# Tuning a nanobody against an IS66 transposase protein

The target is an IS66 transposase central domain-containing protein from Morganellaceae, possibly just one domain of it.

Target sequence: MAHARRKFTEAQKVQPGKKAGRAEQGLTFIARLYAIEREAQPFSPDERRRLRQEKATPILKDFYDWLTEASRTVLPKSAIGTAITYALNQWLKLCLSGRRSYQY

Starting nanobody: QVQLVESGGGLVQAGGSLRLSCAASGFTVSTNSMYWYRQAPGKEREWVAAIFAATGRTEYADSVKGRFTISRDNAKNTVYLQMNSLKPEDTAVYYCYVRRSGDYWGQGTQVTVSA

Folding the sequences together gives this model.
């Protein structure tokens, strides 16, 4: 997830004016996932797994929908296109963080 | 067979309101993220709004935030775009869109906002 976030951050930095909206959308999904990881920190392994399944899985489903929709409207070699392609290519790894079942 | 049929477009004066409808068939709107796009003459099609299936969260292009609202009625299998405080720059053909196994677009509905 950290590499995916960095690519969206780079896309946001190089976007002129208001066109950074797509990069910001990607960062928002990632920030919501990080917030759930922070919430899970004090819990036991079983409670962390349950929290992730209840709160992270819906966000991951919507993030995938967004990634596939946004990929249709951006230039593939642009900074934002590169970030989206990276996230899609790494999708199973992003969902299987520490071998958890975020299956879509 | 997936179909999307937009309606509700028309001519309206600046400051006015319209509600667009997207009637869906061949799939359920409650379990599929749905999108509105628009295309003005001579411009590329641009994303306007989304309603995400799993969380129900909505997102908007900066140009329409606070003026447009996307919603869905699961009983009617229909997605709406409520457009308030319309401006001449909102003039475009508005398209409903869903991504499933492929890309599915409606035929579009024309919205014309006069000064």
């Amino acid at each position: 997830m950290a590499h995916a976030r960095r690519k969206f951050t780079e896309a946001q930095k190089v976007q002129p004016g208001k066109k950074a909206g797509r990069a910001e959308q990607g960062l928002t999904f990632i920030a919501r996932l990080y917030a759930i990881e922070r919430e899970a920190q004090p819990f036991s392994p079983d409670e962390r797994r349950r929290l992730r399944q209840e709160k992270a899985t819906p966000i991951l489903k919507d993030f995938y929908d967004w990634l596939t929709e946004a990929s249709r409207t951006v230039l593939p070699k642009s900074a934002i296109g590169t970030a989206i392609t990276y996230a899609l290519n790494q999708w199973l790894k992003l969902c299987l963080s520490g071998r958890r079942s975020y299956q879509y | 067979q997936v179909q999307l049929v937009e309606s509700g477009g028309g001519l309206v004066q600046a400051g006015g309101s319209l509600r667009l409808s997207c009637a869906a068939s061949g799939f359920t709107v409650s379990t599929n993220s749905m999108y509105w796009y628009r295309q003005a003459p001579g411009k590329e099609r641009e994303w306007v709004a989304a309603i995400f299936a799993a969380t129900g969260r909505t997102e908007y292009a900066d140009s329409v935030k606070g003026r447009f609202t996307i919603s869905r009625d699961n009983a009617k299998n229909t997605v709406y775009l409520q457009m308030n405080s319309l401006k001449p720059e909102d003039t475009a053909v508005y398209y409903c869109y869903v991504r499933r196994s492929g890309d599915y677009w409606g035929q579009g509905t024309q919205v014309t906002v006069s000064a």

Residues are numbered sequentially along each chain, not by an antibody scheme. The site is mostly helical, with the target's nonpolar F29, P58, I59 and W66 lying among acidic D62, D65 and E69 and basic R32 and R72. All structures and outcomes here are computed, and none has been checked by experiment.

Mutations are always in the nanobody. Each trial builds on the running best, initially the starting design, and is compared with it.

## 1. R99->P

R99->P in CDR3 gives a better predicted binder and is kept. The arginine rests against target T68 but close to another positive charge, target R72. Proline contacts target E69 instead, and relief from that repulsion probably helps.

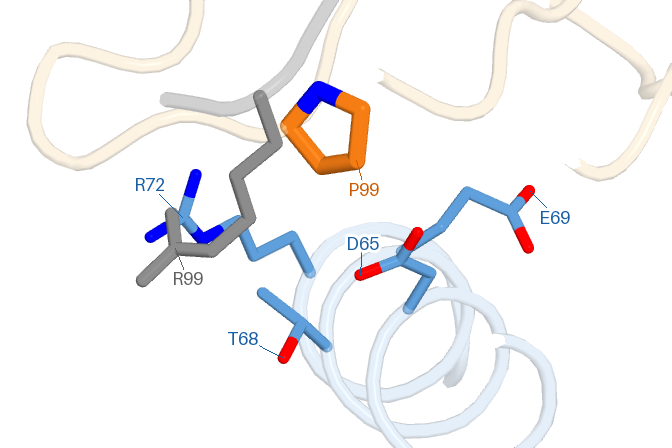
R99->P near target D65, T68, E69 and R72, with the old side chain gray, the new one orange and target residues blue. In every panel, a dashed line is a polar contact in that particular model; the discussion ignores those that don't recur across predictions.

## 2. F52->W and E59->N

With F52->W and E59->N in CDR2, computed binding drops sharply. F52 had nestled against target F29, D62 and W66, while E59 had no consistent partner. The variant cannot be placed reliably, and either mutation could be responsible.

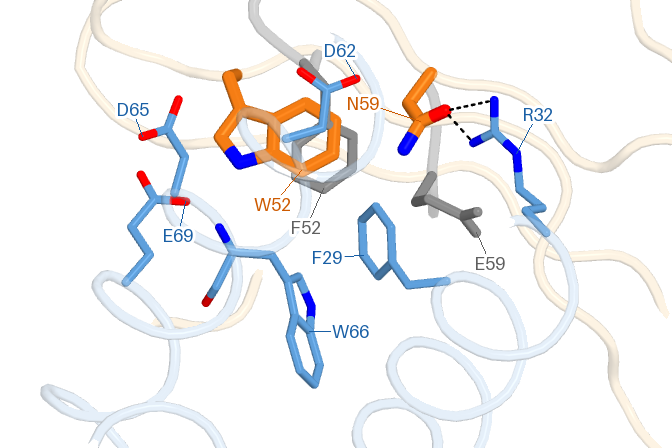
F52->W and E59->N with target F29, R32, D62 and W66.

## 3. A54->Y

A54->Y in CDR2 makes predicted binding much weaker, leaving no dependable model of the complex. Alanine fits against target P58 and K61, and its backbone hydrogen-bonds to target D62. With the loop's present sequence and position, a ring may be hard to accommodate.

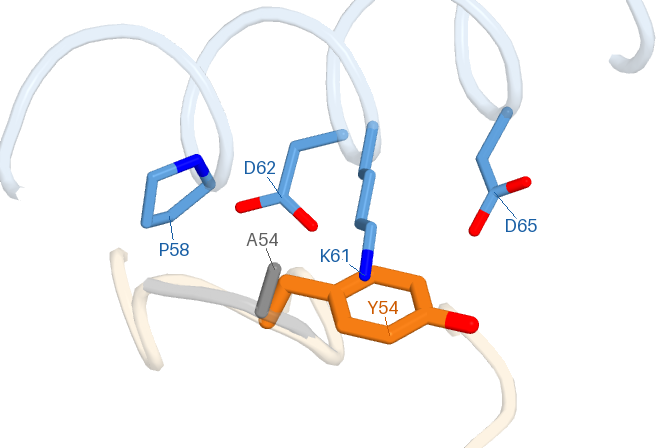
A54->Y beside target P58, K61, D62 and D65.

## 4. Y35->L, Y97->V and P99->A

Combining Y35->L in CDR1 with Y97->V and P99->A in CDR3 yields a far poorer predicted binder of uncertain orientation. All three original residues touch target E69, and Y35 hydrogen-bonds to the backbone of target D65. Shrinking them together may strip too much from this patch.

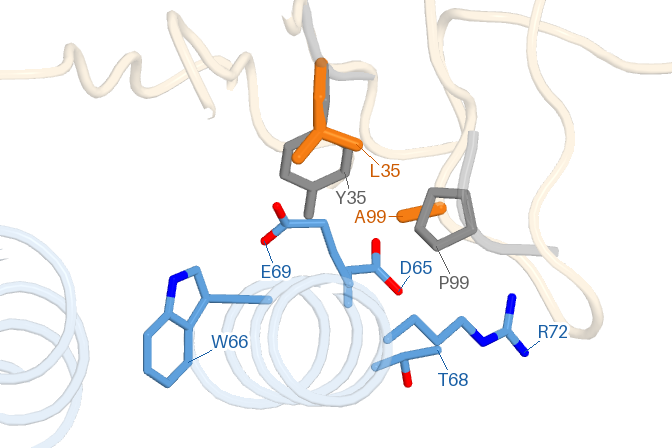
Y35->L and P99->A overlaid on the earlier pose, near target D65 and E69.

## 5. T55->I

T55->I in CDR2 is predicted to destabilize the complex severely, and no trustworthy arrangement emerges. Threonine lies against target P58 and I59 and hydrogen-bonds to target D62 through both backbone and side chain. Isoleucine is bulkier and lacks the hydroxyl, likely a poor match for that carboxylate.

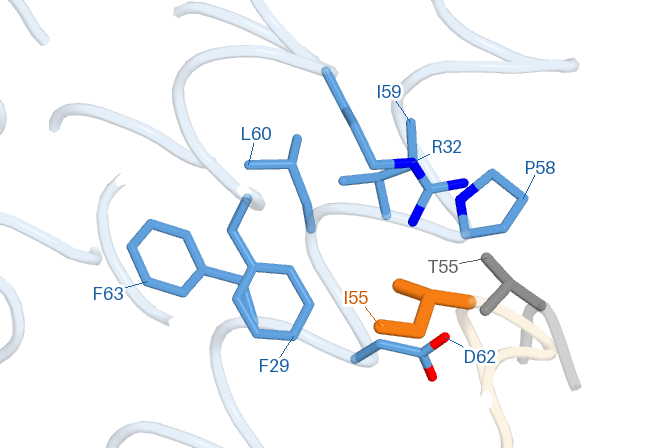
T55->I overlaid on the earlier pose, near target P58, I59 and D62.

## 6. S33->A and F52->G

After S33->A in CDR1 and F52->G, computed binding falls steeply and the nanobody's placement is unclear. The pair removes a hydroxyl that bonds to target D65 and the ring covering target F29 and W66. Their costs cannot be separated.

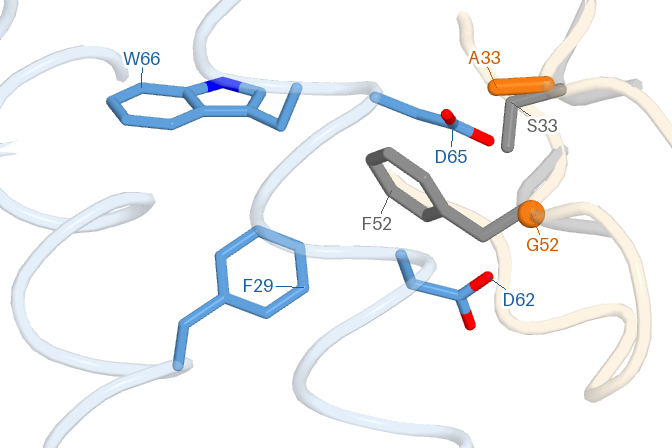
S33->A and F52->G overlaid on the earlier pose, near target F29, D65 and W66.

## 7. T55->S

Predicted binding is weaker with T55->S. Serine preserves both hydrogen bonds to target D62 but loses the snug fit against target P58, I59 and D62. Threonine's methyl group appears to supply useful packing in this pose.

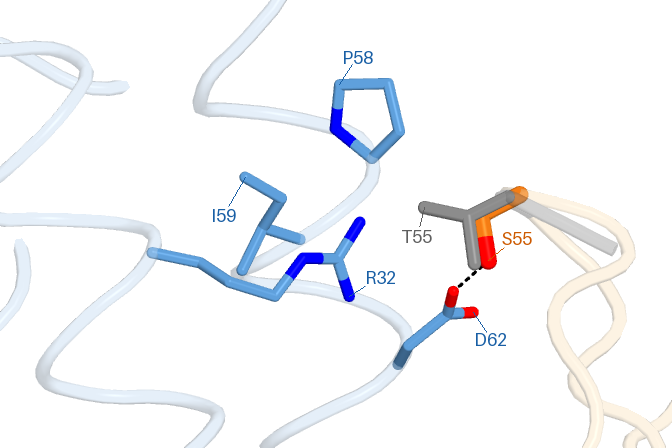
T55->S with target R32, P58, I59 and D62.

## 8. S33->E and Y35->T

S33->E and Y35->T make a much poorer predicted binder, without a convincing docking position. Both original side chains hydrogen-bond to target D65. Glutamate may repel that acid, and threonine may be too short to stand in for tyrosine.

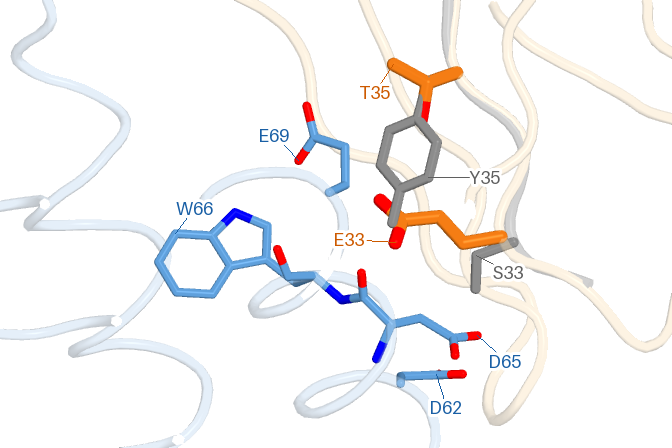
S33->E and Y35->T overlaid on the earlier pose, near target D65 and E69.

## 9. Y35->R

Y35->R sends computed binding far down, and the complex is no longer reliably modelled. Arginine might seem suited to target D65 and E69, but opposite charge apparently cannot replace the tyrosine's ring packing and hydrogen bond.

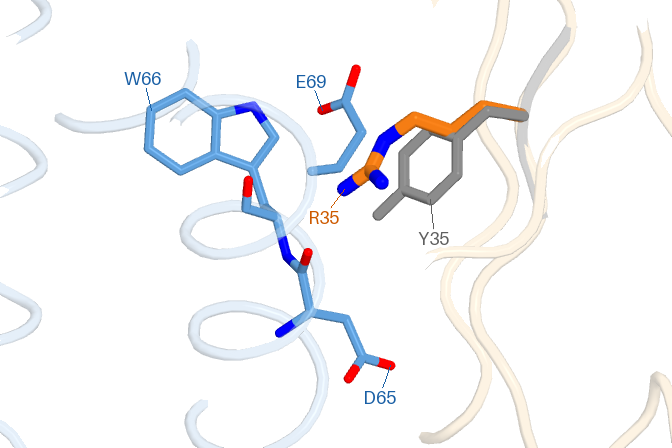
Y35->R overlaid on the earlier pose, near target D65, W66 and E69.

## 10. F52->I and A54->Y

Together, F52->I and A54->Y are predicted to destabilize the complex greatly. No credible structure results, but the pair removes the aromatic partner of target F29 and W66 and repeats the mutation from trial 3. Isoleucine does not rescue that tyrosine.

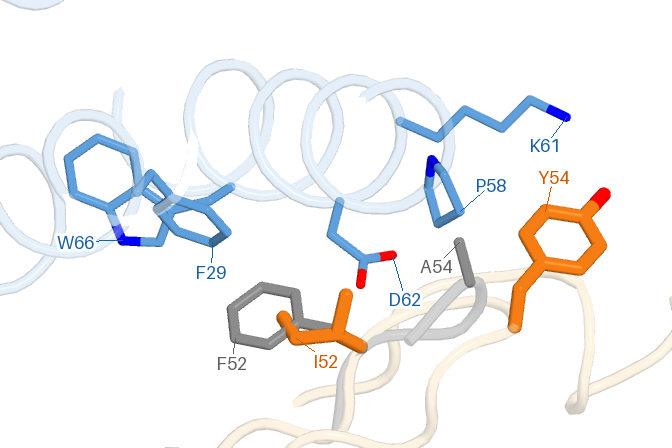
F52->I and A54->Y overlaid on the earlier pose, near target F29, P58, K61 and W66.

## 11. T55->I and R57->E

Pairing T55->I with R57->E in CDR2 leaves predicted binding far weaker and the geometry unresolved. R57 sits against the like-charged target R32, so reversing its charge looks attractive. However, T55->I is already very costly alone, which could mask any benefit.

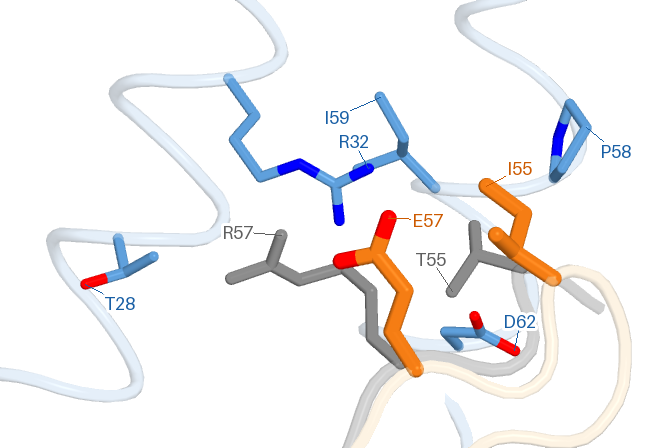
T55->I and R57->E overlaid on the earlier pose, near target R32, I59 and D62.

## 12. G56->S and D103->E

G56->S in CDR2 and D103->E in CDR3 leave computed binding essentially unchanged. Position 56 only grazes target D62 either way. Glutamate stays against target R72 but loses the aspartate's salt bridge, at no evident net cost. The running best still carries only R99->P.

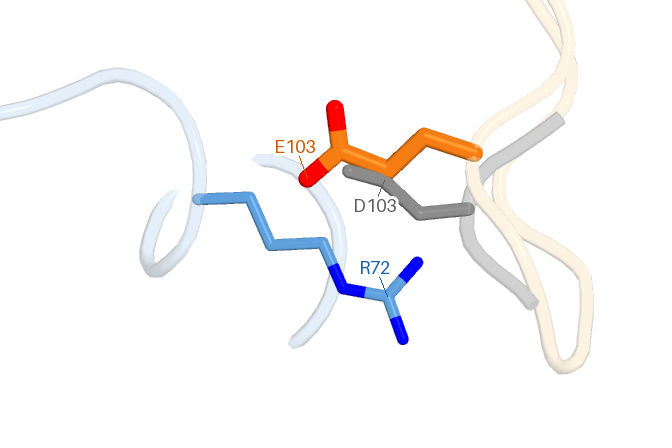
D103->E beside target R72.

## 13. F52->W, A54->Y and T55->S

The CDR2 trio F52->W, A54->Y and T55->S is predicted to stabilize the complex, and all three carry forward. W52 covers target F29, D62 and W66, as phenylalanine did. Y54 retains alanine's contacts and adds packing against target D62. S55 keeps both hydrogen bonds to that acid and, unlike in trial 7, reaches target P58 and I59.

The nanobody also shifts. Its S33 and Y35 let go of target D65, while framework Y37 gains hydrogen bonds to target Q25 and the backbone of target A20. Each mutation has appeared in a poorer predicted binder, so they seem to depend on one another, perhaps through this repositioning.

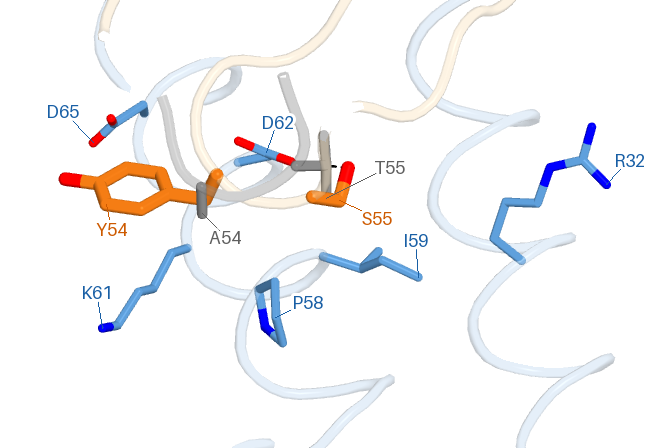
A54->Y and T55->S with target P58, I59, K61 and D62.

## 14. W52->Y and Y54->H

Computed binding plunges with W52->Y and Y54->H, and the nanobody has no clear placement. Both positions remain aromatic, but smaller rings may not fill the space against target F29 and W66, or P58 and K61.

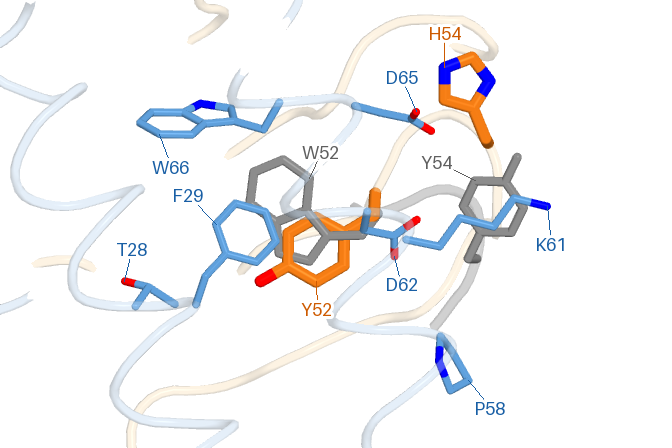
W52->Y and Y54->H with target F29, P58, K61, D62 and W66.

## 15. E59->N

E59->N alone produces a far poorer predicted binder. In the shifted pose, E59 leans on target T28 and forms a salt bridge with target R32. Shorter, neutral asparagine loses the bridge and merely brushes T28. Nanobody Y37 also loses its hold on target A20 and Q25, suggesting that the bridge steadies the wider interface.

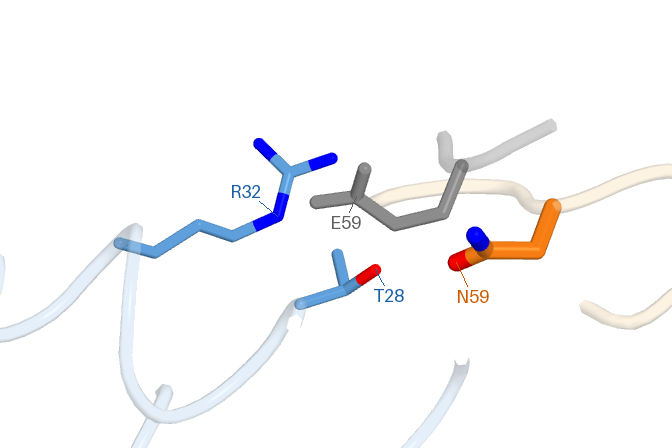
E59->N beside target T28 and R32.

## 16. P99->G and D103->E

With P99->G and D103->E, predicted binding is stronger, and both join the running best. Glycine largely withdraws from target E69, while E103 settles against target T73, which aspartate only skimmed.

Elsewhere, nanobody Y97 gains a hydrogen bond to target E69, Y35 meets target Q25 and E44 meets target G17, although Y37 leaves target A20. A more flexible CDR3 and a longer side chain may permit this adjustment, but neither mutation is tested alone.

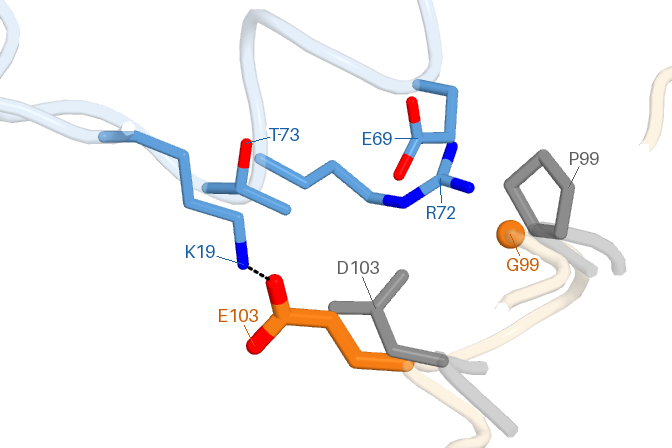
P99->G and D103->E with target K19, E69, R72 and T73.

## 17. Y35->P

Y35->P weakens predicted binding drastically and is not kept. No reliable complex emerges. Proline removes the ring resting on target Q25 and, lacking a backbone NH, may also distort the nanobody's strand.

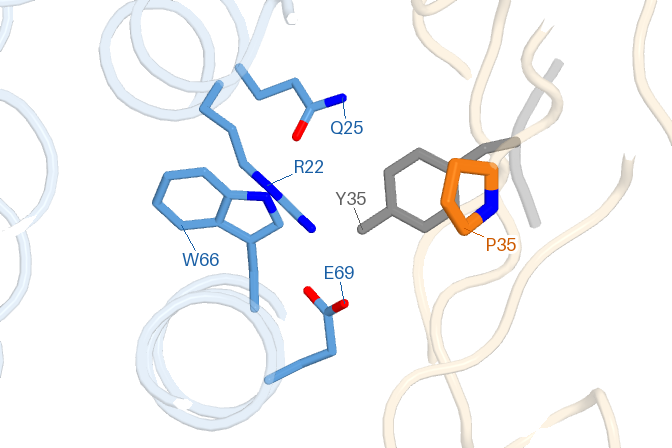
Y35->P with target R22, Q25, W66 and E69.

## What this target wants

The overall best comes from trial 16. It carries F52->W, A54->Y, T55->S, R99->G and D103->E, and is a far better predicted binder than the start, with a confidently modelled interface.

Final nanobody: QVQLVESGGGLVQAGGSLRLSCAASGFTVSTNSMYWYRQAPGKEREWVAAIWAYSGRTEYADSVKGRFTISRDNAKNTVYLQMNSLKPEDTAVYYCYVGRSGEYWGQGTQVTVSA

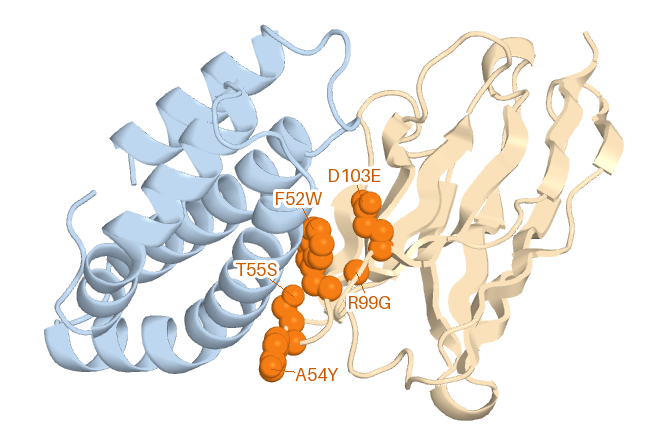
The final complex, with the target pale blue, the nanobody pale orange and side chains that differ from the start as orange spheres.

The predictions favor a CDR2 built around target D62, which takes hydrogen bonds from the backbone of nanobody residues 53 to 55 and a small hydroxyl side chain at 55. Large aromatics flank it, with W52 against target F29 and W66, and Y54 against target P58 and K61. W52, Y54 and S55 are favored as a set, and their pose calls for an acid at 59 to pair with target R32.

Beyond CDR2, the preferred model keeps nanobody Y35 and Y37 on target Q25, W47 on the same helix, and Y97 on target E69. It has a small, uncharged residue at 99, in place of an arginine near target R72.

The predictions argue against replacing nanobody Y35, putting isoleucine at 55, swapping E59 for asparagine, or shrinking the rings at 52 and 54 together. They also discourage introducing Y54 or S55 alone, since each is favored only alongside its neighbors.